User: The target is a DUF3775 domain-containing protein from Pseudomonas: MKHLTVEKAKQLADLAEERHAEYRKRHPGGIVGSGDLKALILERESLEATAFRDAVKNLSEEESRDAVALMYVGRGDYMEGDYSPSTVQETFDGHVKTFSKDSKAELTGILLSKTAVMHRYLDDGIKRVKPTLK

My starting design is a 78-residue minibinder: MSLIEELEKYRKSDDPEFKRILERNDYPVQLLLGAVKEKFAKEIGPEKIKKLDERIEEALAFMSEEQLIALMKELDNS

This is the structural model for those sequences.
Amino acid sequence: MKHLTVEKAKQLADLAEERHAEYRKRHPGGIVGSGDLKALILERESLEATAFRDAVKNLSEEESRDAVALMYVGRGDYMEGDYSPSTVQETFDGHVKTFSKDSKAELTGILLSKTAVMHRYLDDGIKRVKPTLK
Amino acid sequence: MSLIEELEKYRKSDDPEFKRILERNDYPVQLLLGAVKEKFAKEIGPEKIKKLDERIEEALAFMSEEQLIALMKELDNS
């Protein structure tokens, strides 16, 4: 990771986890149908949701690209259970390349689309990339 | 083509590049996003929905796959 620090990635993961925990408390049965969805988008946004979205929006374009790549290392795409440092590094660089032409707005959309799982993906991604860092 | 038919088309595709791109963008959410925005624009106004664009995508991201499929079926039948 050239732009996003491990510390900043962990801060983002913690904010995502706090938002996820707050969501689960408020909606233990989830969202059923368009009526529930409409009600959710019209209700007052929680402090946790605002803090998470602001943290994502405050990332630079290059930090956002690193965060997307880090999440997909955490999801394990194309790794088939091989998390050796060389495989992790190649996979991370491949993801950065895949999203090399995405704008800040497009990268922000990808990150916000993962709001329910980002805490898990970033935590796993951090664990996998740490051995590749010098 | 209906939302359900679009989803099944992509789930059955053997093109690995196409599937990789769709999986990276959470394809069920992306299929729903346009239809949901169109429905809510009719119900509460296009200007208000434009301001809620990020909220809608984030809310869809919290839904389970089962809940997303049920929503697709609802919208296909409306």

What does the site look like?

Reply: Binder helices 3 and 4 cover a hydrophobic patch formed by the target's L37, L40 and I41, while acidic binder residues pair with the target's R19, K38, R53, K57 and K114. Every structure and outcome here is computed, with nothing measured in a lab. Each trial edits the parent, meaning the best design so far.

User: Is predicted binding diminished in the D26→N variant?

Reply: No, it is undiminished. D26, in a binder loop, forms a salt bridge with the target's K114. Neutral asparagine only grazes target S113 and K114, so the charge seems dispensable. With no gain, the parent stays.

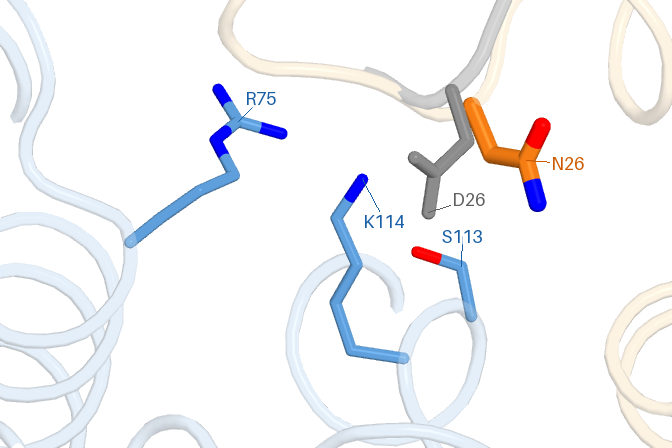
D26→N near target R75, S113 and K114, with the old side chain gray, the new one orange and target residues blue. Only one of the repeated predictions is pictured each time, with dashes for its possible hydrogen bonds; the description keeps to bonds found in a majority of the models.

User: Is R55→Q with L60→F worth synthesizing if I want a gain in predicted affinity?

Reply: No, it is predicted to bind far worse. On helix 4, R55 hydrogen-bonds to the target backbone at L40, I41 and E43 and pairs with target E45, while L60 rests on target L37. The variant cannot be placed reliably, and either lost bonds or added bulk could be responsible.

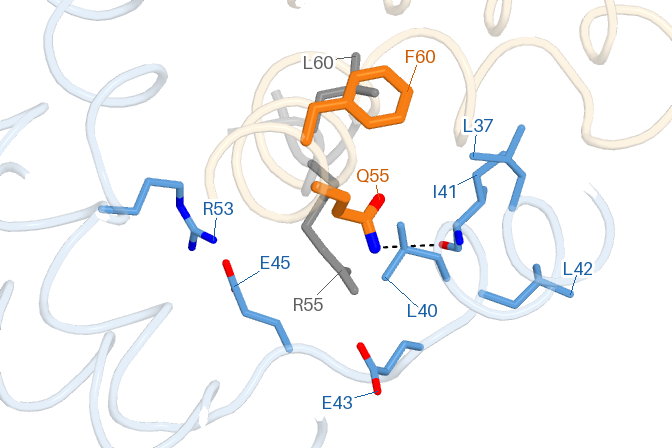
R55→Q and L60→F near target L37, L40, I41, E43 and E45.

User: What do R24→Q and K39→H do to binding?

Reply: They are predicted to weaken it. On helix 2, R24 lies against the target's Y72, T98 and F99 and bonds to its H95. Glutamine keeps only Y72 of these, adding a backbone bond to target K114. On helix 3, histidine loosens the lysine's contact with target S34. Either loss could matter.

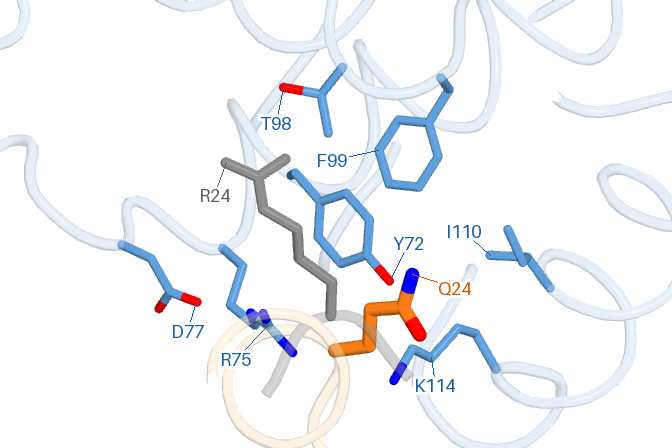
R24→Q near target Y72, T98, F99 and K114.

User: Tell me what E23→R with D26→N does to affinity.

Reply: It leaves predicted affinity about unchanged. Binder E23 makes a backbone hydrogen bond with target R75. Arginine pairs with target D77 but brings like charge near R75, effects that may cancel. N26 again gives up the bridge to target K114. The parent stays.

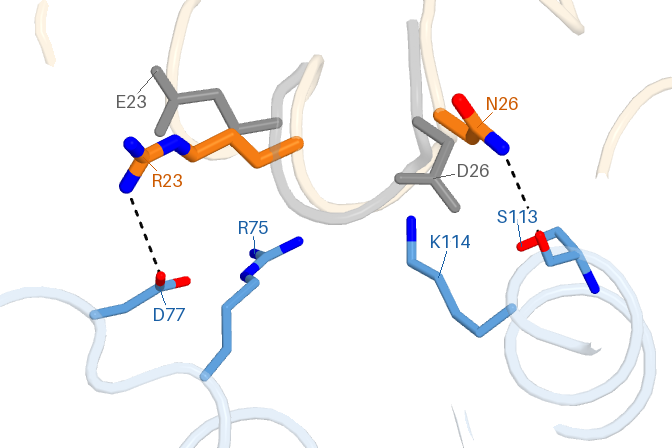
E23→R and D26→N near target R75, D77 and K114.

User: Is binding diminished with F40→H and F62→V?

Reply: Yes, greatly, the prediction says. Binder F40 covers the target's S34, L37, K38 and I41, and binder F62 sits among its R19, H20, Y23, T115 and A116. No dependable complex emerges. Polar histidine and small valine plausibly fill these surfaces poorly, though their effects cannot be separated.

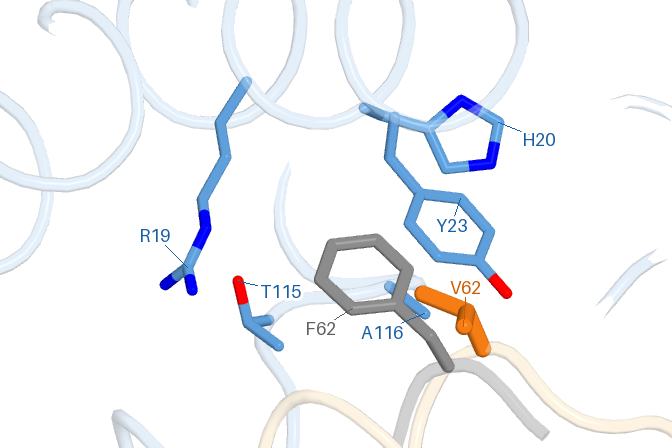
F62→V, laid onto the parent's pose, near target R19, H20 and Y23.

User: Is N25→R with A61→S worth making?

Reply: Yes, likely so, as predicted binding improves. On helix 4, A61 touches target S113, whereas serine hydrogen-bonds to the backbone of target A116. Loop residue N25 has no lasting contact, and arginine only brushes target I110. Binder L52 also gains contact with target I41. Neither edit is tested alone, and both join the parent.

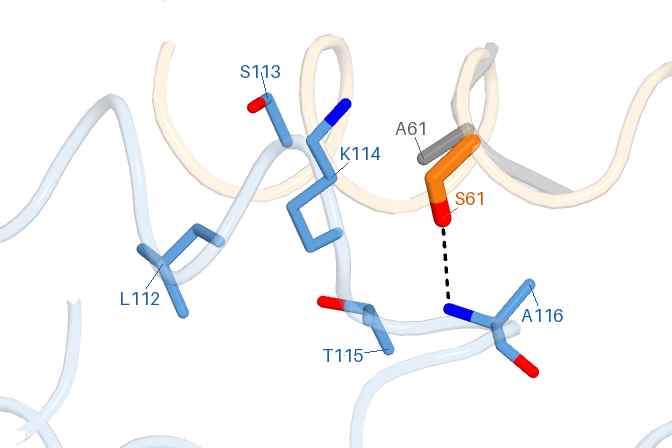
A61→S near target S113, T115 and A116.

User: What does A59→N do to binding?

Reply: Nothing notable; modelled binding holds steady. A59, on helix 4, touches target L40. Asparagine skims the target's Y23, I31, L37, L40 and I41 without settling against any, perhaps because an amide offers this greasy pocket little. Alanine stays.

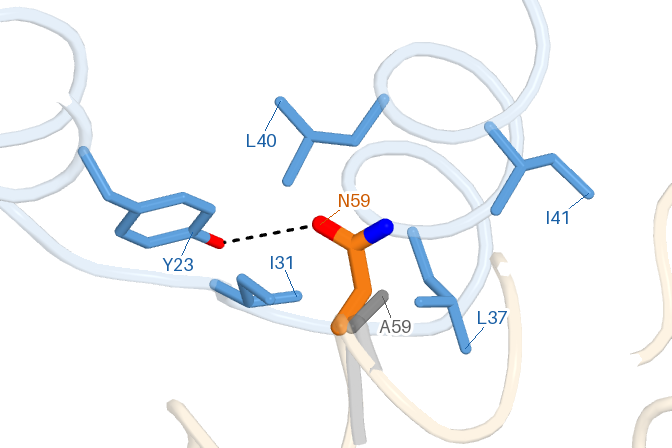
A59→N near target Y23, I31, L37, L40 and I41.

User: Tell me what V36→L with E58→L does to affinity.

Reply: It sharply lowers predicted affinity. Binder E58 bridges the target's R19 and R53, which leucine cannot do, and a larger residue at binder V36 might crowd its partner, target L37. With no trustworthy pose, both explanations remain guesses.

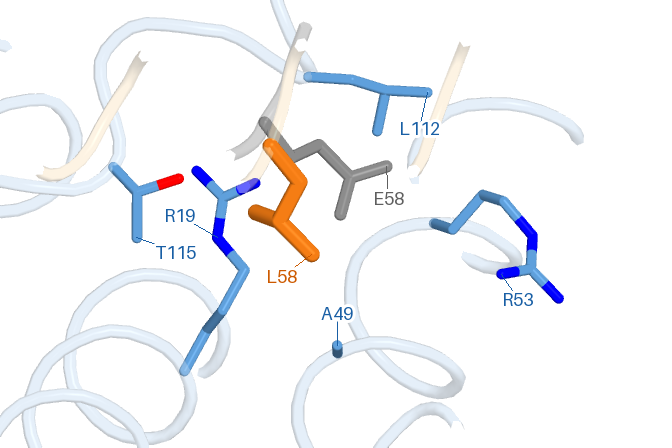
E58→L near target R19, R53 and L112.

User: Is binding diminished in the A59→F variant?

Reply: No, it is predicted to be enhanced. Where alanine reaches only the target's L40, the ring also nestles against its Y23, I31 and I41. Since asparagine brings no gain, the pocket seems to reward nonpolar bulk. F59 joins the parent.

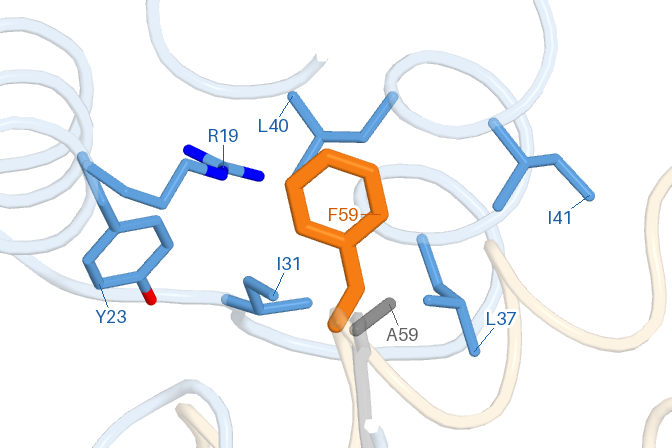
A59→F near target Y23, I31, L40 and I41.

User: Is L52→Y with F59→N worth synthesizing?

Reply: No, it is expected to bind worse. On helix 4, L52 touches target I41, and tyrosine adds target L42. Asparagine hydrogen-bonds to the target's Y23 but surrenders the ring's packing against its I31, L40 and I41. Both edits may contribute.

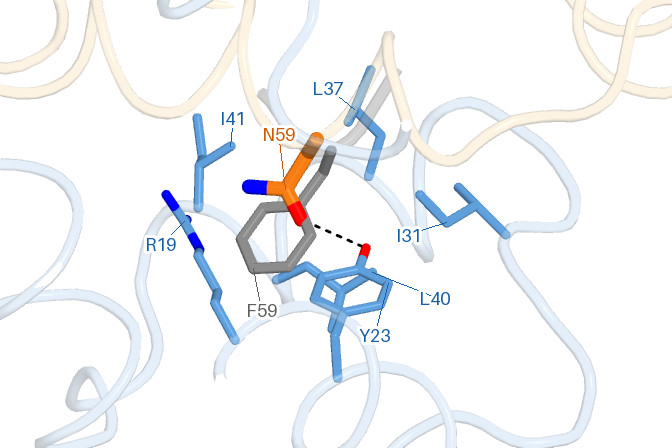
F59→N near target Y23, I31, L40 and I41.

User: What does L52→Y do alone?

Reply: It weakens predicted binding. Tyrosine again reaches target L42, but binder I44 loses that same contact, and binder R55 loses its bond to the target's L40 backbone. The larger ring may displace its neighbours.

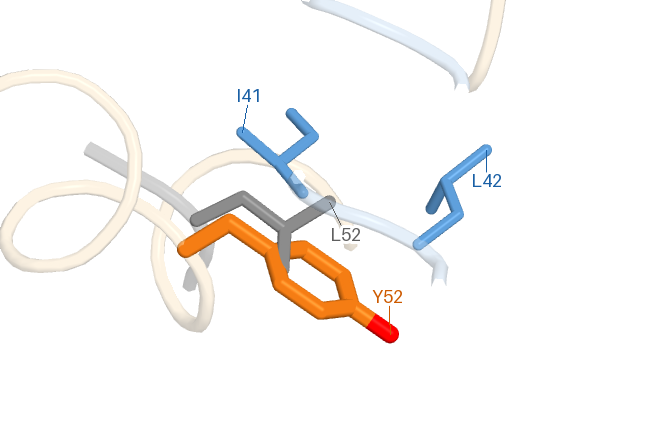
L52→Y near target I41 and L42.

User: Tell me what L52→F with E54→W does to affinity.

Reply: It is expected to lower it. Tryptophan trades binder E54's salt bridges with target R53 and K57 for contact with target T108, G109 and L112. Phenylalanine, like tyrosine, spans target I41 and L42. The lost charge, the ring at 52, or both could be costly.

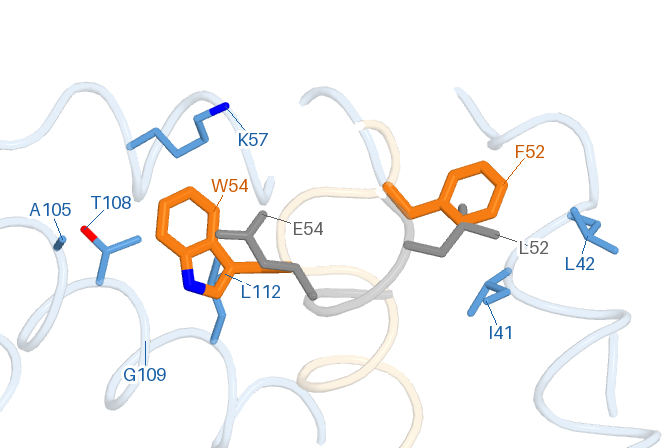
E54→W and L52→F near target I41, L42, K57 and L112.

User: Is binding diminished in the L60→A variant?

Reply: Yes, predicted binding falls steeply. Alanine is too short to keep leucine's hold on target L37, and binder K39 also slips off target S34. This single edit suggests that L60 is a hydrophobic anchor.

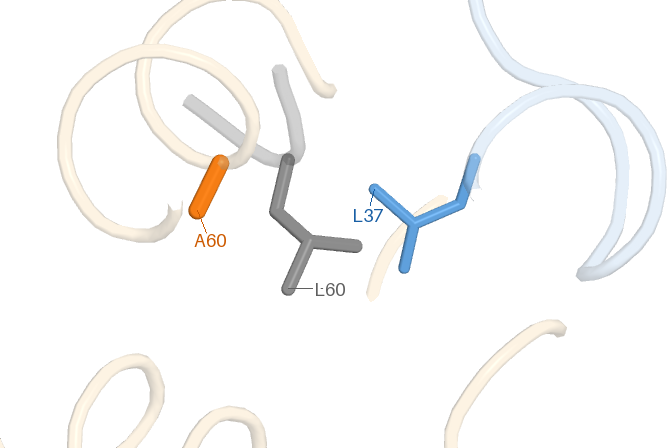
L60→A near target L37.

User: Is D26→N with F59→N worth making?

Reply: No, its modelled binding is weaker. The bridge to target K114 goes, and N59 only skims the pocket the ring filled. Because D26→N is harmless in an earlier parent, losing phenylalanine is the likelier cause.

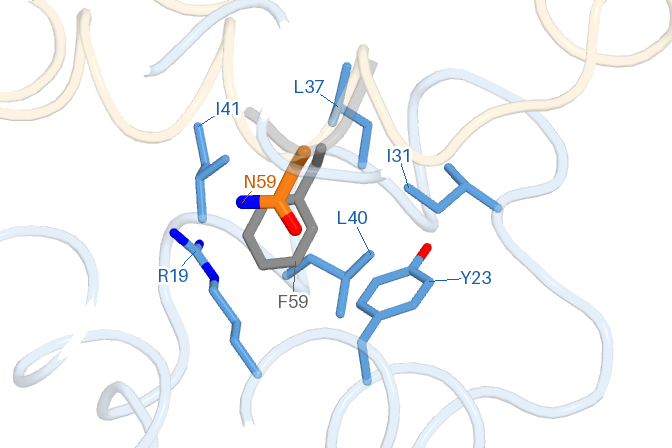
F59→N near target Y23, I31, L37, L40 and I41.

User: What do E23→R and E57→I do to binding?

Reply: They weaken it in the model. Binder residue 23 leaves the target's Y72 and F99 to pair with its D77, close to its positive R75. On helix 4, isoleucine keeps E57's contact with target S113 and adds target L112. Binder L60 also loses target L37, which may matter, but neither edit can be singled out.

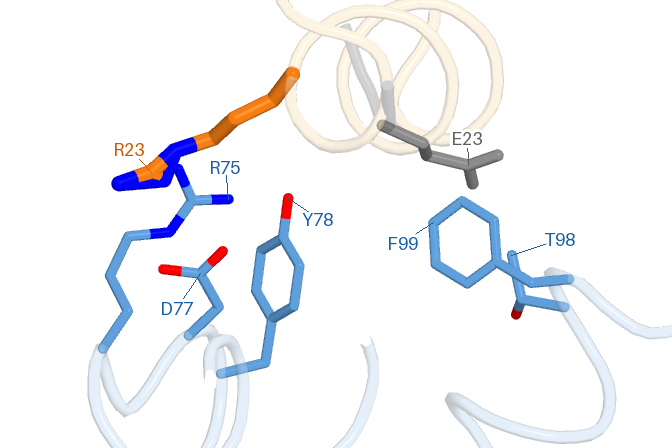
E23→R near target R75, D77 and F99.

User: Tell me what D26→Y does to affinity.

Reply: It lowers computed affinity greatly. The parent's D26 pairs with target K114, while the variant finds no convincing placement. Asparagine loses that bridge harmlessly, so tyrosine's bulk is the more plausible problem.

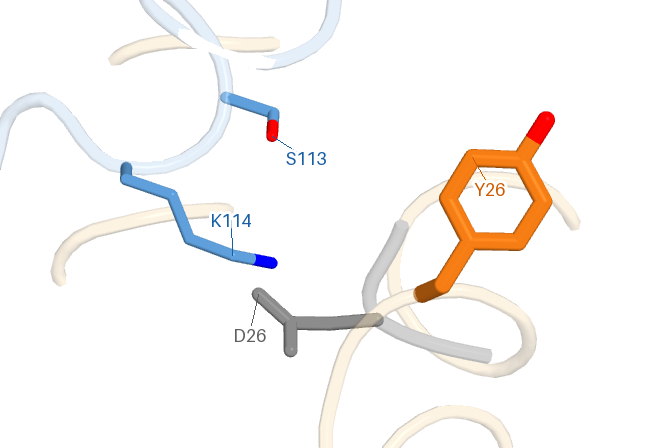
D26→Y, laid onto the parent's pose, near target S113 and K114.

User: Is binding diminished with L52→F and S61→F?

Reply: Yes, it is predicted to be. In this parent, S61 lightly touches target S113, T115 and A116, whereas F61 leans on target K114. F52 again adds target L42, while binder R24 loses target F99. The rings may shift the binder, though the contacts give no clear cause.

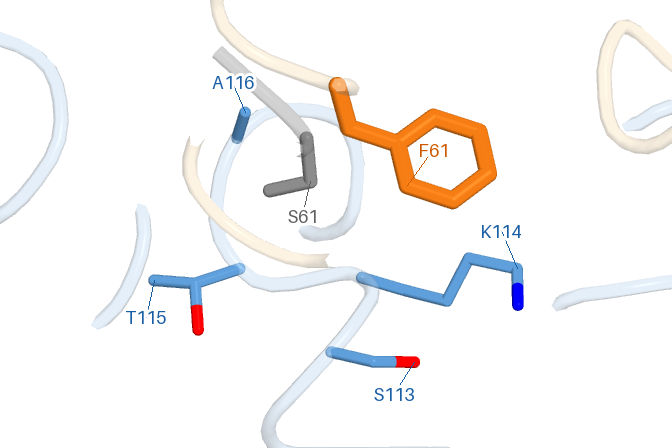
S61→F near target S113, K114, T115 and A116.

User: Is E57→I with F59→N worth synthesizing?

Reply: No, it is predicted to bind worse. I57 again adds target L112. N59 bonds to target Y23 and touches target L37, but the ring's broad packing is gone. That loss fits the other F59→N variants, though I57 may contribute.

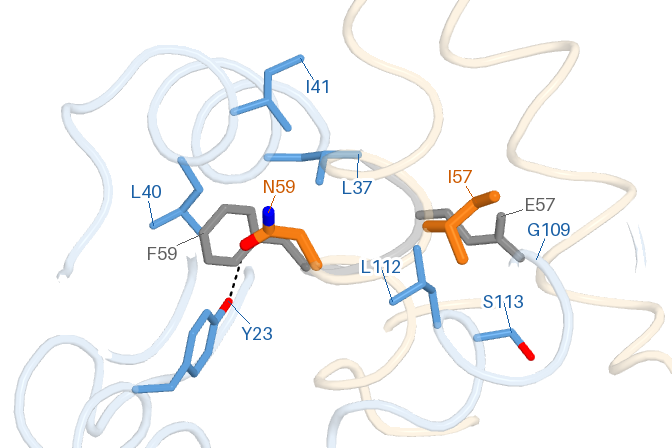
F59→N and E57→I near target Y23, L37, L112 and S113.

User: Which design comes out best, and what does this target want?

Reply: The best carries N25→R, A59→F and A61→S, and is predicted to bind far better than the start, with a confidently modelled interface: MSLIEELEKYRKSDDPEFKRILERRDYPVQLLLGAVKEKFAKEIGPEKIKKLDERIEEFLSFMSEEQLIALMKELDNS

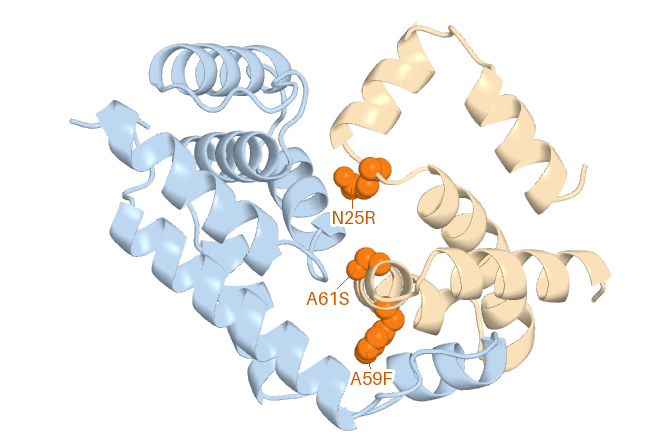
The final complex, with the target pale blue, the binder pale orange and side chains changed from the start as orange spheres.

The predictions favor a hydrophobic centre on binder helix 4, with phenylalanine at 59 against the target's Y23, I31, L40 and I41, leucine at 60 against its L37, and leucine at 52 against its I41. Single edits support all three. They also favor keeping binder V36, F40 and F62 for packing, R55 for bonds to the target backbone, R24 beside target F99, and E54 and E58 facing the target's basic residues, although that evidence comes from paired edits. Binder R25 and S61 are favored as a pair.

Binder position 26 appears to tolerate aspartate or asparagine. The predictions argue against tyrosine there, aromatic rings at 52, a small or polar residue at 59, and trimming L60 to alanine.